User: What is the target, and where does the binder sit on it?

Target: MKHSAQLHKKLYSLYKEKGLTDDRRELVLNFTDGRTNNSSELSTNEIISFISLLAGEKPKKKSPELNVKKLFHLCHLYGWKKFDAEKNKNVVDTEHLNEWLIKYGKYHKQLNDHTQQEINKVTVQFEMVVNKLLKAI

Starting binder: MSFEEEKEKVAKEYLERMKELEKLYKESSDPREKGKLEGNMGFSQMLFFVQMRNIMKRMRAAQ

Co-folded model of the target and the binder:
Amino acid sequence: MKHSAQLHKKLYSLYKEKGLTDDRRELVLNFTDGRTNNSSELSTNEIISFISLLAGEKPKKKSPELNVKKLFHLCHLYGWKKFDAEKNKNVVDTEHLNEWLIKYGKYHKQLNDHTQQEINKVTVQFEMVVNKLLKAI
Amino acid sequence: MSFEEEKEKVAKEYLERMKELEKLYKESSDPREKGKLEGNMGFSQMLFFVQMRNIMKRMRAAQ
Repeated sequence: MKHSAQLHKKLYSLYKEKGLTDDRRELVLNFTDGRTNNSSELSTNEIISFISLLAGEKPKKKSPELNVKKLFHLCHLYGWKKFDAEKNKNVVDTEHLNEWLIKYGKYHKQLNDHTQQEINKVTVQFEMVVNKLLKAI
Repeated sequence: MSFEEEKEKVAKEYLERMKELEKLYKESSDPREKGKLEGNMGFSQMLFFVQMRNIMKRMRAAQ
């Protein structure tokens, strides 16, 4: 499992701020329904969700008003896709996308934290990455 | 911050989060999304319990 150093630093700051440092293993174990007590084993999407819950942040709507169509198309071209058995088709691998947005994206935050204008800008940024790949053929 | 102020802050954060999760749960028609929301509600309850337990432990130690 890969995590950005930024997410880990935020998580440990939250443990200290909330007085939860000694409880961290119990909390991770509960969050994962018994899968692990170690936050290093959380996926990027899991650690984002865990941080949001610990911070007391309001749950974010999946925003139907964000137009992510071009960004998702670029993800498919770049190979960031996973098979979704319920839909019986490939869908965007949001784990890779969120890791990239946090580590390399202009705004260093998960997809759902962006405004539409910010989505437009990271789409241009990612398009340059995809175009470089296409030209290398 | 007094212990009573800490308890009030923790309770307020919990109630606000549960209100938003319940709203999203009622509005969702996707079983996968509903399952994740149920999990988030369960975790939020555990977090509330842990935070209150820690406050009460500090209150007892201050006697």

Model: The target is a DUF1018 domain-containing protein from Flavobacteriales, possibly just one domain of it. The 63-residue minibinder lays two helices against it. The site has a helical part, with hydrophobic L27, F31, F50, L53 and L54 beside acidic D23 and E26, and a lysine-rich loop from G56 to K62. Every structure and binding outcome here is predicted by computation, not measured.

User: Each step modifies the best binder so far, the parent. What does L24Q+N40L do?

Model: Predicted affinity is higher, so both replacements carry forward. On the first helix, L24 rests against the target's P59, whereas Q24 hydrogen-bonds to the backbone of K60. On the second, N40 lies against the target's L53, and L40 grazes F31, S49 and L53. An amide plausibly suits exposed loop backbone, and leucine a greasy surface, but their contributions cannot be separated.

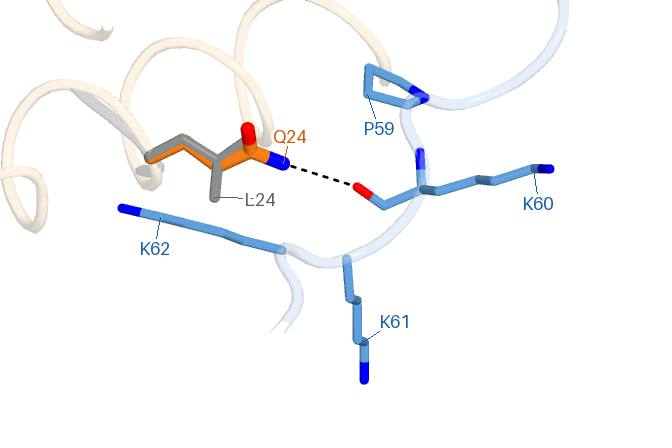
L24Q beside target residues P59 to K62, with the old side chain gray, the new one orange and the target's residues blue. Here and below, any dashes link polar atoms that lie close in one sampled model; the discussion ignores those that don't recur across predictions.

User: What about P31F+S44M, on the second helix?

Model: It scores far below the parent. Binder position 31 has no stable contact either way, while M44 packs against the target's L53, which serine only brushes. Q24's hydrogen bond and binder E33's salt bridge to target K62 disappear, so the added bulk may shift the pose.

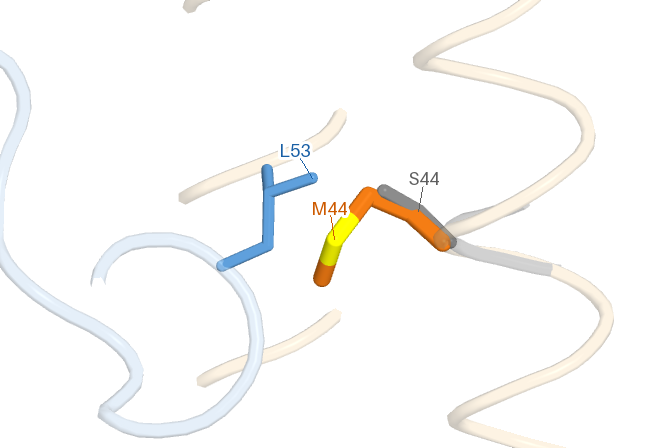
S44M beside the target's L53.

User: And L40A+L47A?

Model: Predicted affinity is much lower, and the binder cannot be placed reliably. In the parent, L47 meets the target's L54 and L40 skims the hydrophobic patch. Alanines are probably too short to cover that surface.

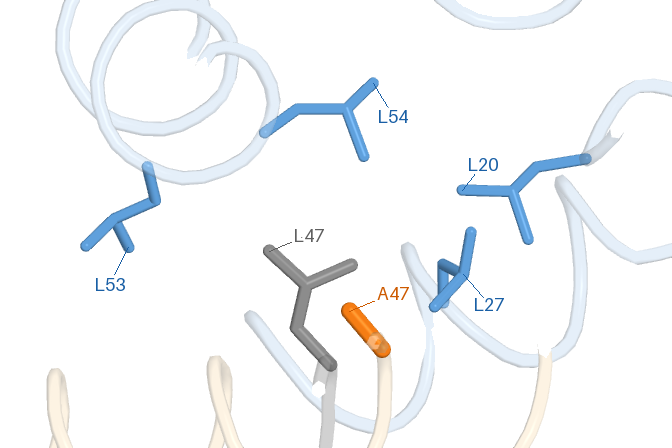
L47A with the target's L20, L27, L53 and L54.

User: How does E13N+E33I fare?

Model: It falls far below the parent, with no dependable binding position. Binder E13 only grazes the target's G56, but E33 pairs with K62. Removing two negative charges near a lysine-rich site may be the cost.

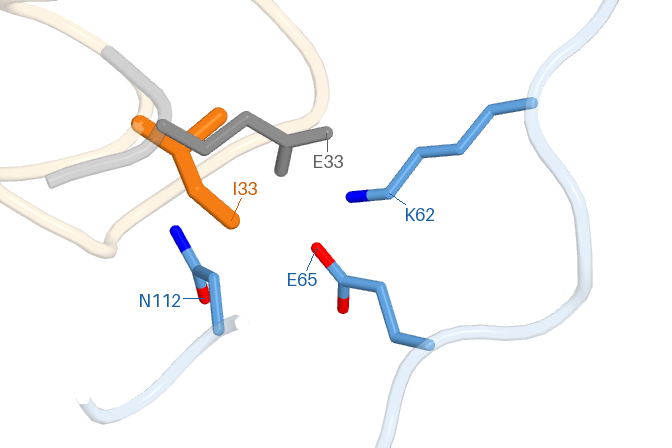
E33I with the target's K62, E65 and N112.

User: What happens with R17I alone?

Model: It scores above the parent and is kept. On the first helix, arginine touches the target's L53 and P59 and hydrogen-bonds to L53's backbone. Isoleucine trades that bond for packing against L53, G56, E57 and P59, and Q24's bond moves to P59's backbone. A compact, uncharged side chain seems to nestle better where this positively charged loop begins.

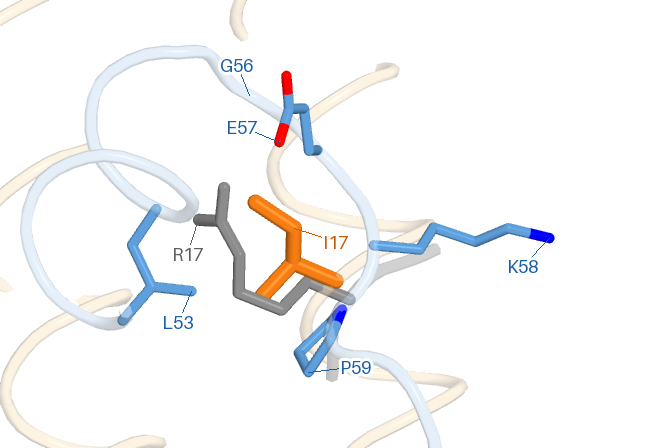
R17I against the target's L53 and G56 to P59.

User: And E13P+E20I?

Model: Predicted affinity is about the same, so the parent stays. P13 has less contact than glutamate with the target's G56, while I20 adds the target's K58 to its P59 contact. Gains and losses may cancel.

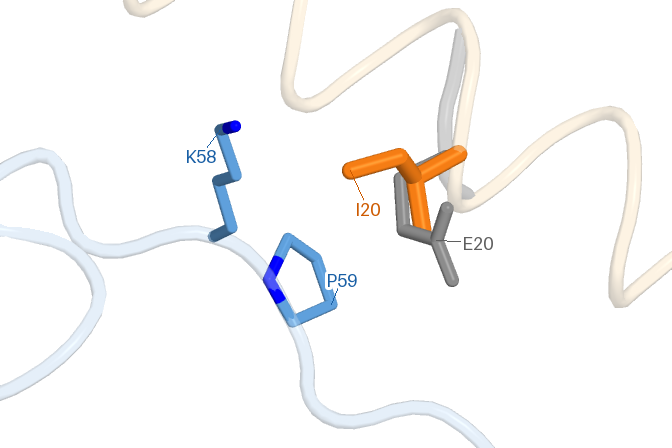
E20I beside the target's K58 and P59.

User: What does I17Y+N54R give?

Model: A much lower predicted affinity. Y17 touches the target's K58 but gives up G56. On the second helix, N54 hydrogen-bonds to the target's D23 and G19 backbone, whereas arginine forms a salt bridge with D23 and leaves G19. Either larger residue could spoil a close fit.

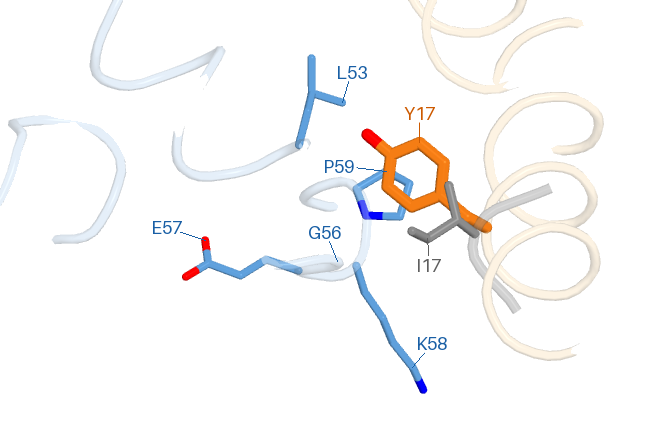
I17Y against the target's L53 and G56 to P59.

User: How about Q24N+L47F?

Model: This scores below the parent. The shorter N24 touches the target's K61 but loses the bond to P59's backbone. F47 adds the target's L20 to leucine's partners, L27 and L54, so wider hydrophobic contact does not rescue the pair.

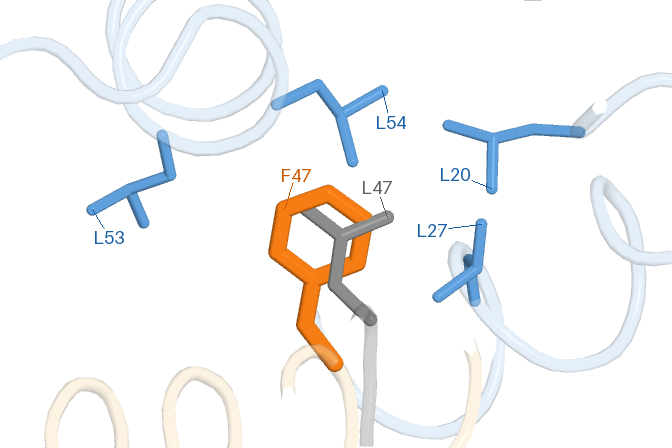
L47F among the target's L20, L27, L53 and L54.

User: And I17L+Q24H?

Model: Predicted affinity is far lower. L17 keeps the target's L53 and P59 but loses G56 and E57, and H24 rests on K61 without glutamine's backbone bond. The loop appears sensitive to side-chain shape, though either replacement could be responsible.

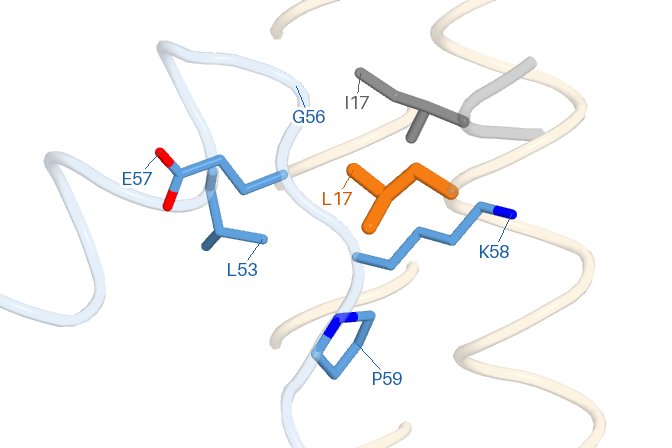
I17L against the target's L53 and G56 to P59.

User: What does K36R do?

Model: It scores level with the parent and is not adopted. Lysine, on the second helix, has no lasting target contact. Arginine reaches the target's K62, but like charges may offset that packing.

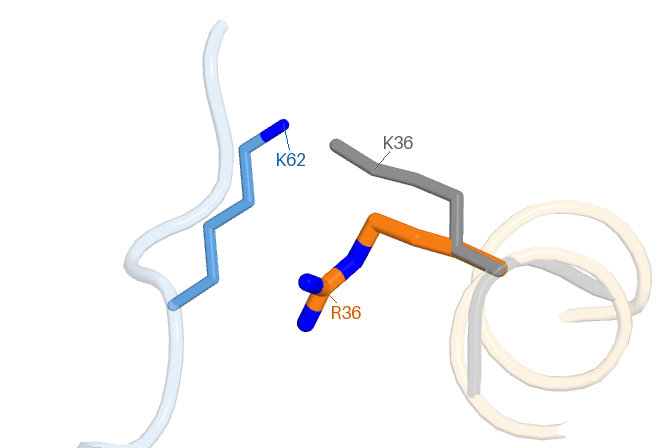
K36R near the target's K62.

User: What about F43R+R53E?

Model: Predicted affinity is sharply lower. Binder F43 sits among the target's L27, N30, F31, F50 and L53; arginine keeps only F31 and forms a salt bridge with the target's D33. Binder R53 pairs with the target's D23 and E26, which glutamate cannot do. Both replacements look chemically mismatched, with charge at a greasy patch and acid facing acids.

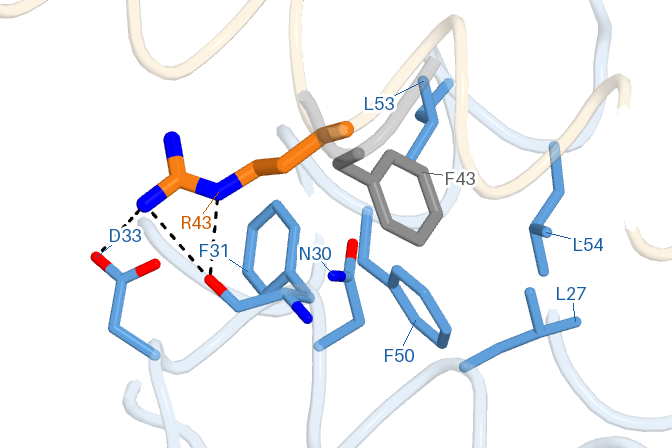
F43R with the target's L27, N30, F31, D33, F50, L53 and L54.

User: And K36F+F43M?

Model: The pair ranks below the parent. F36 gains contact with the target's S49 and P64. M43 keeps phenylalanine's hydrophobic partners but loses the target's N30, and binder I17 slips off L53 and P59. A flexible chain may fill the patch less well than a ring, though the step does not isolate this.

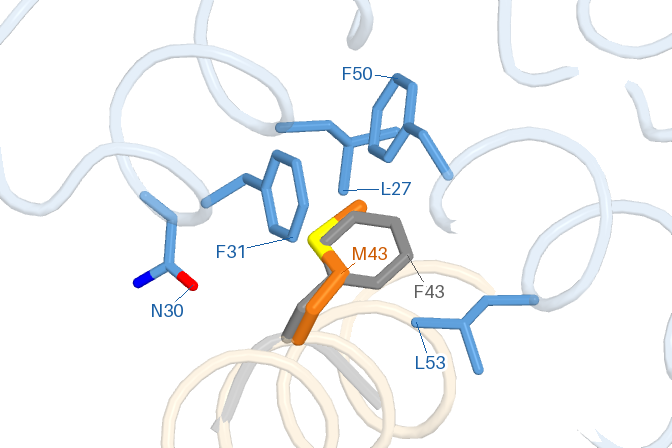
F43M against the target's L27, N30, F31, F50 and L53.

User: How does E20D+R53S do?

Model: Far below the parent in predicted affinity. The shorter D20 hardly reaches the target's P59, and S53 loses the salt bridges to D23 and E26. Both variants lacking binder R53 fare badly, which suggests its charge matters, although each carries another replacement.

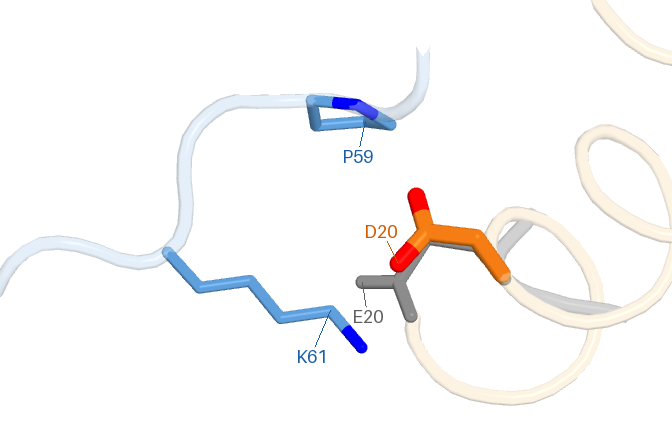
E20D near the target's P59 and K61.

User: What about G39S?

Model: Predicted affinity is essentially unchanged, and the parent stands. Glycine, on the second helix, makes no steady contact, while serine hydrogen-bonds to the target's D33. That bond may merely replace bonds to water.

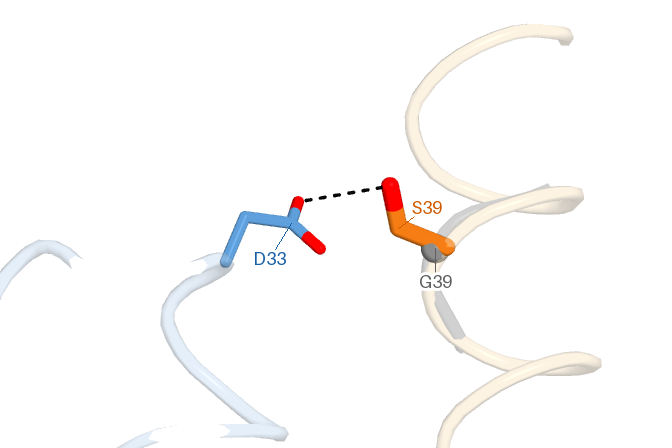
G39S beside the target's D33.

User: And E16G+S28E?

Model: It scores above the parent, and both replacements are kept. Glycine gives up most of E16's contact with the target's K58, which binder E20 now takes up. Position 28, in the binder's loop, has no stable contact before or after. The contacts do not clearly explain the gain.

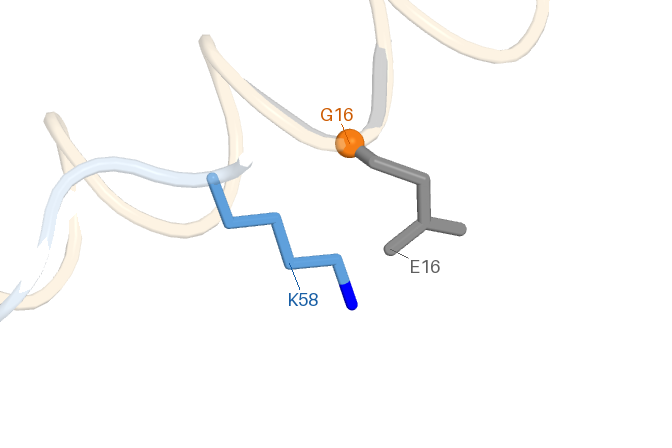
E16G beside the target's K58.

User: What does E27D change?

Model: The score stays about even, so the parent is retained. Binder E27, on the first helix, forms a salt bridge with the target's K61, and the shorter aspartate loses it. That bridge seems dispensable, at least while the negative charge remains.

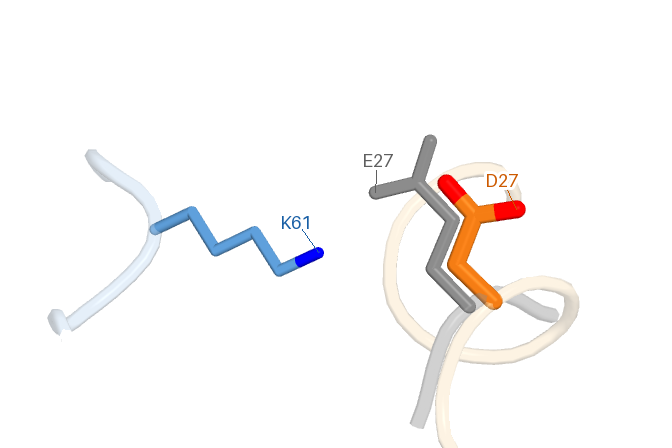
E27D near the target's K61.

User: And E20Y+E27M?

Model: Predicted affinity is lower. Y20 touches the target's K58 and P59 just as glutamate does, while M27 loses the K61 bridge. Binder I17 and Q24 also lose their hold on P59. The ring's bulk or the removal of two acids beside the lysines could be responsible.

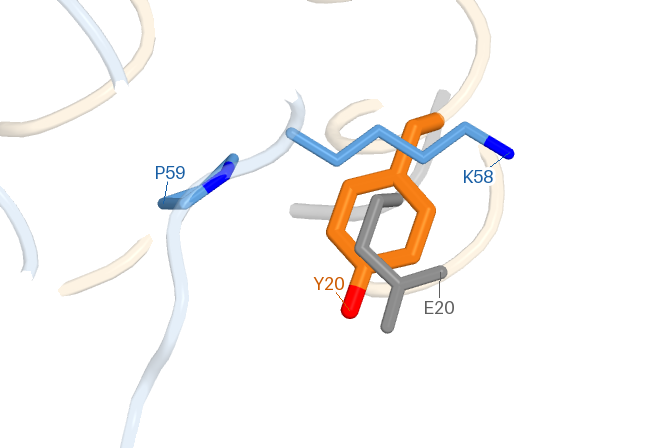
E20Y against the target's K58 and P59.

User: Which design is best overall?

Model: The one carrying E16G+R17I+L24Q+S28E+N40L. It scores far above the starting binder, and its interface is predicted with confidence.

Sequence: MSFEEEKEKVAKEYLGIMKELEKQYKEESDPREKGKLEGLMGFSQMLFFVQMRNIMKRMRAAQ

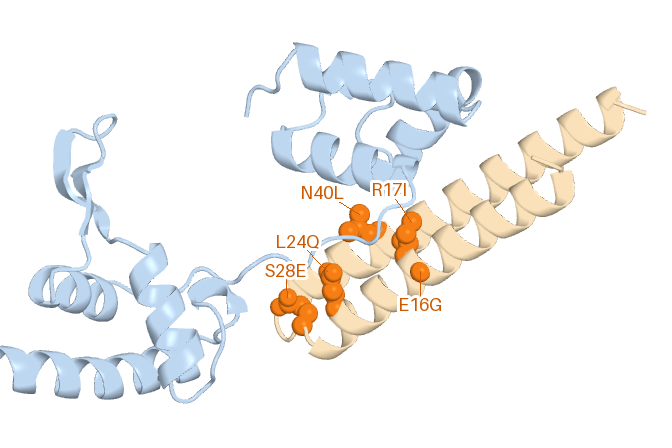
The whole final complex, with the target pale blue, the binder pale orange and side chains that differ from the start as orange spheres.

User: So what does this target want from a binder?

Model: On the binder's second helix, the predictions favor an aromatic F43 flanked by hydrophobic L40, M46 and L47, covering the target's L27, F31, F50, L53 and L54. Further along, they favor positive R53 facing the target's D23 and E26, and a small amide, N54, bonding to D23 and the G19 backbone.

On the first helix, they favor compact, branched I17 where the target's loop begins, and Q24, long enough to bond to the loop's backbone. Binder glutamates at 13, 20 and 27 lie beside the target's K18, K58 and K61, though none is shown to be essential.

The predictions argue against alanines at binder positions 40 and 47, charge at 43, losing arginine at 53, and reshaping 17 or 24. These warnings come from paired replacements, so individual blame is uncertain. Extra contacts at 36 or 39 bring no predicted gain.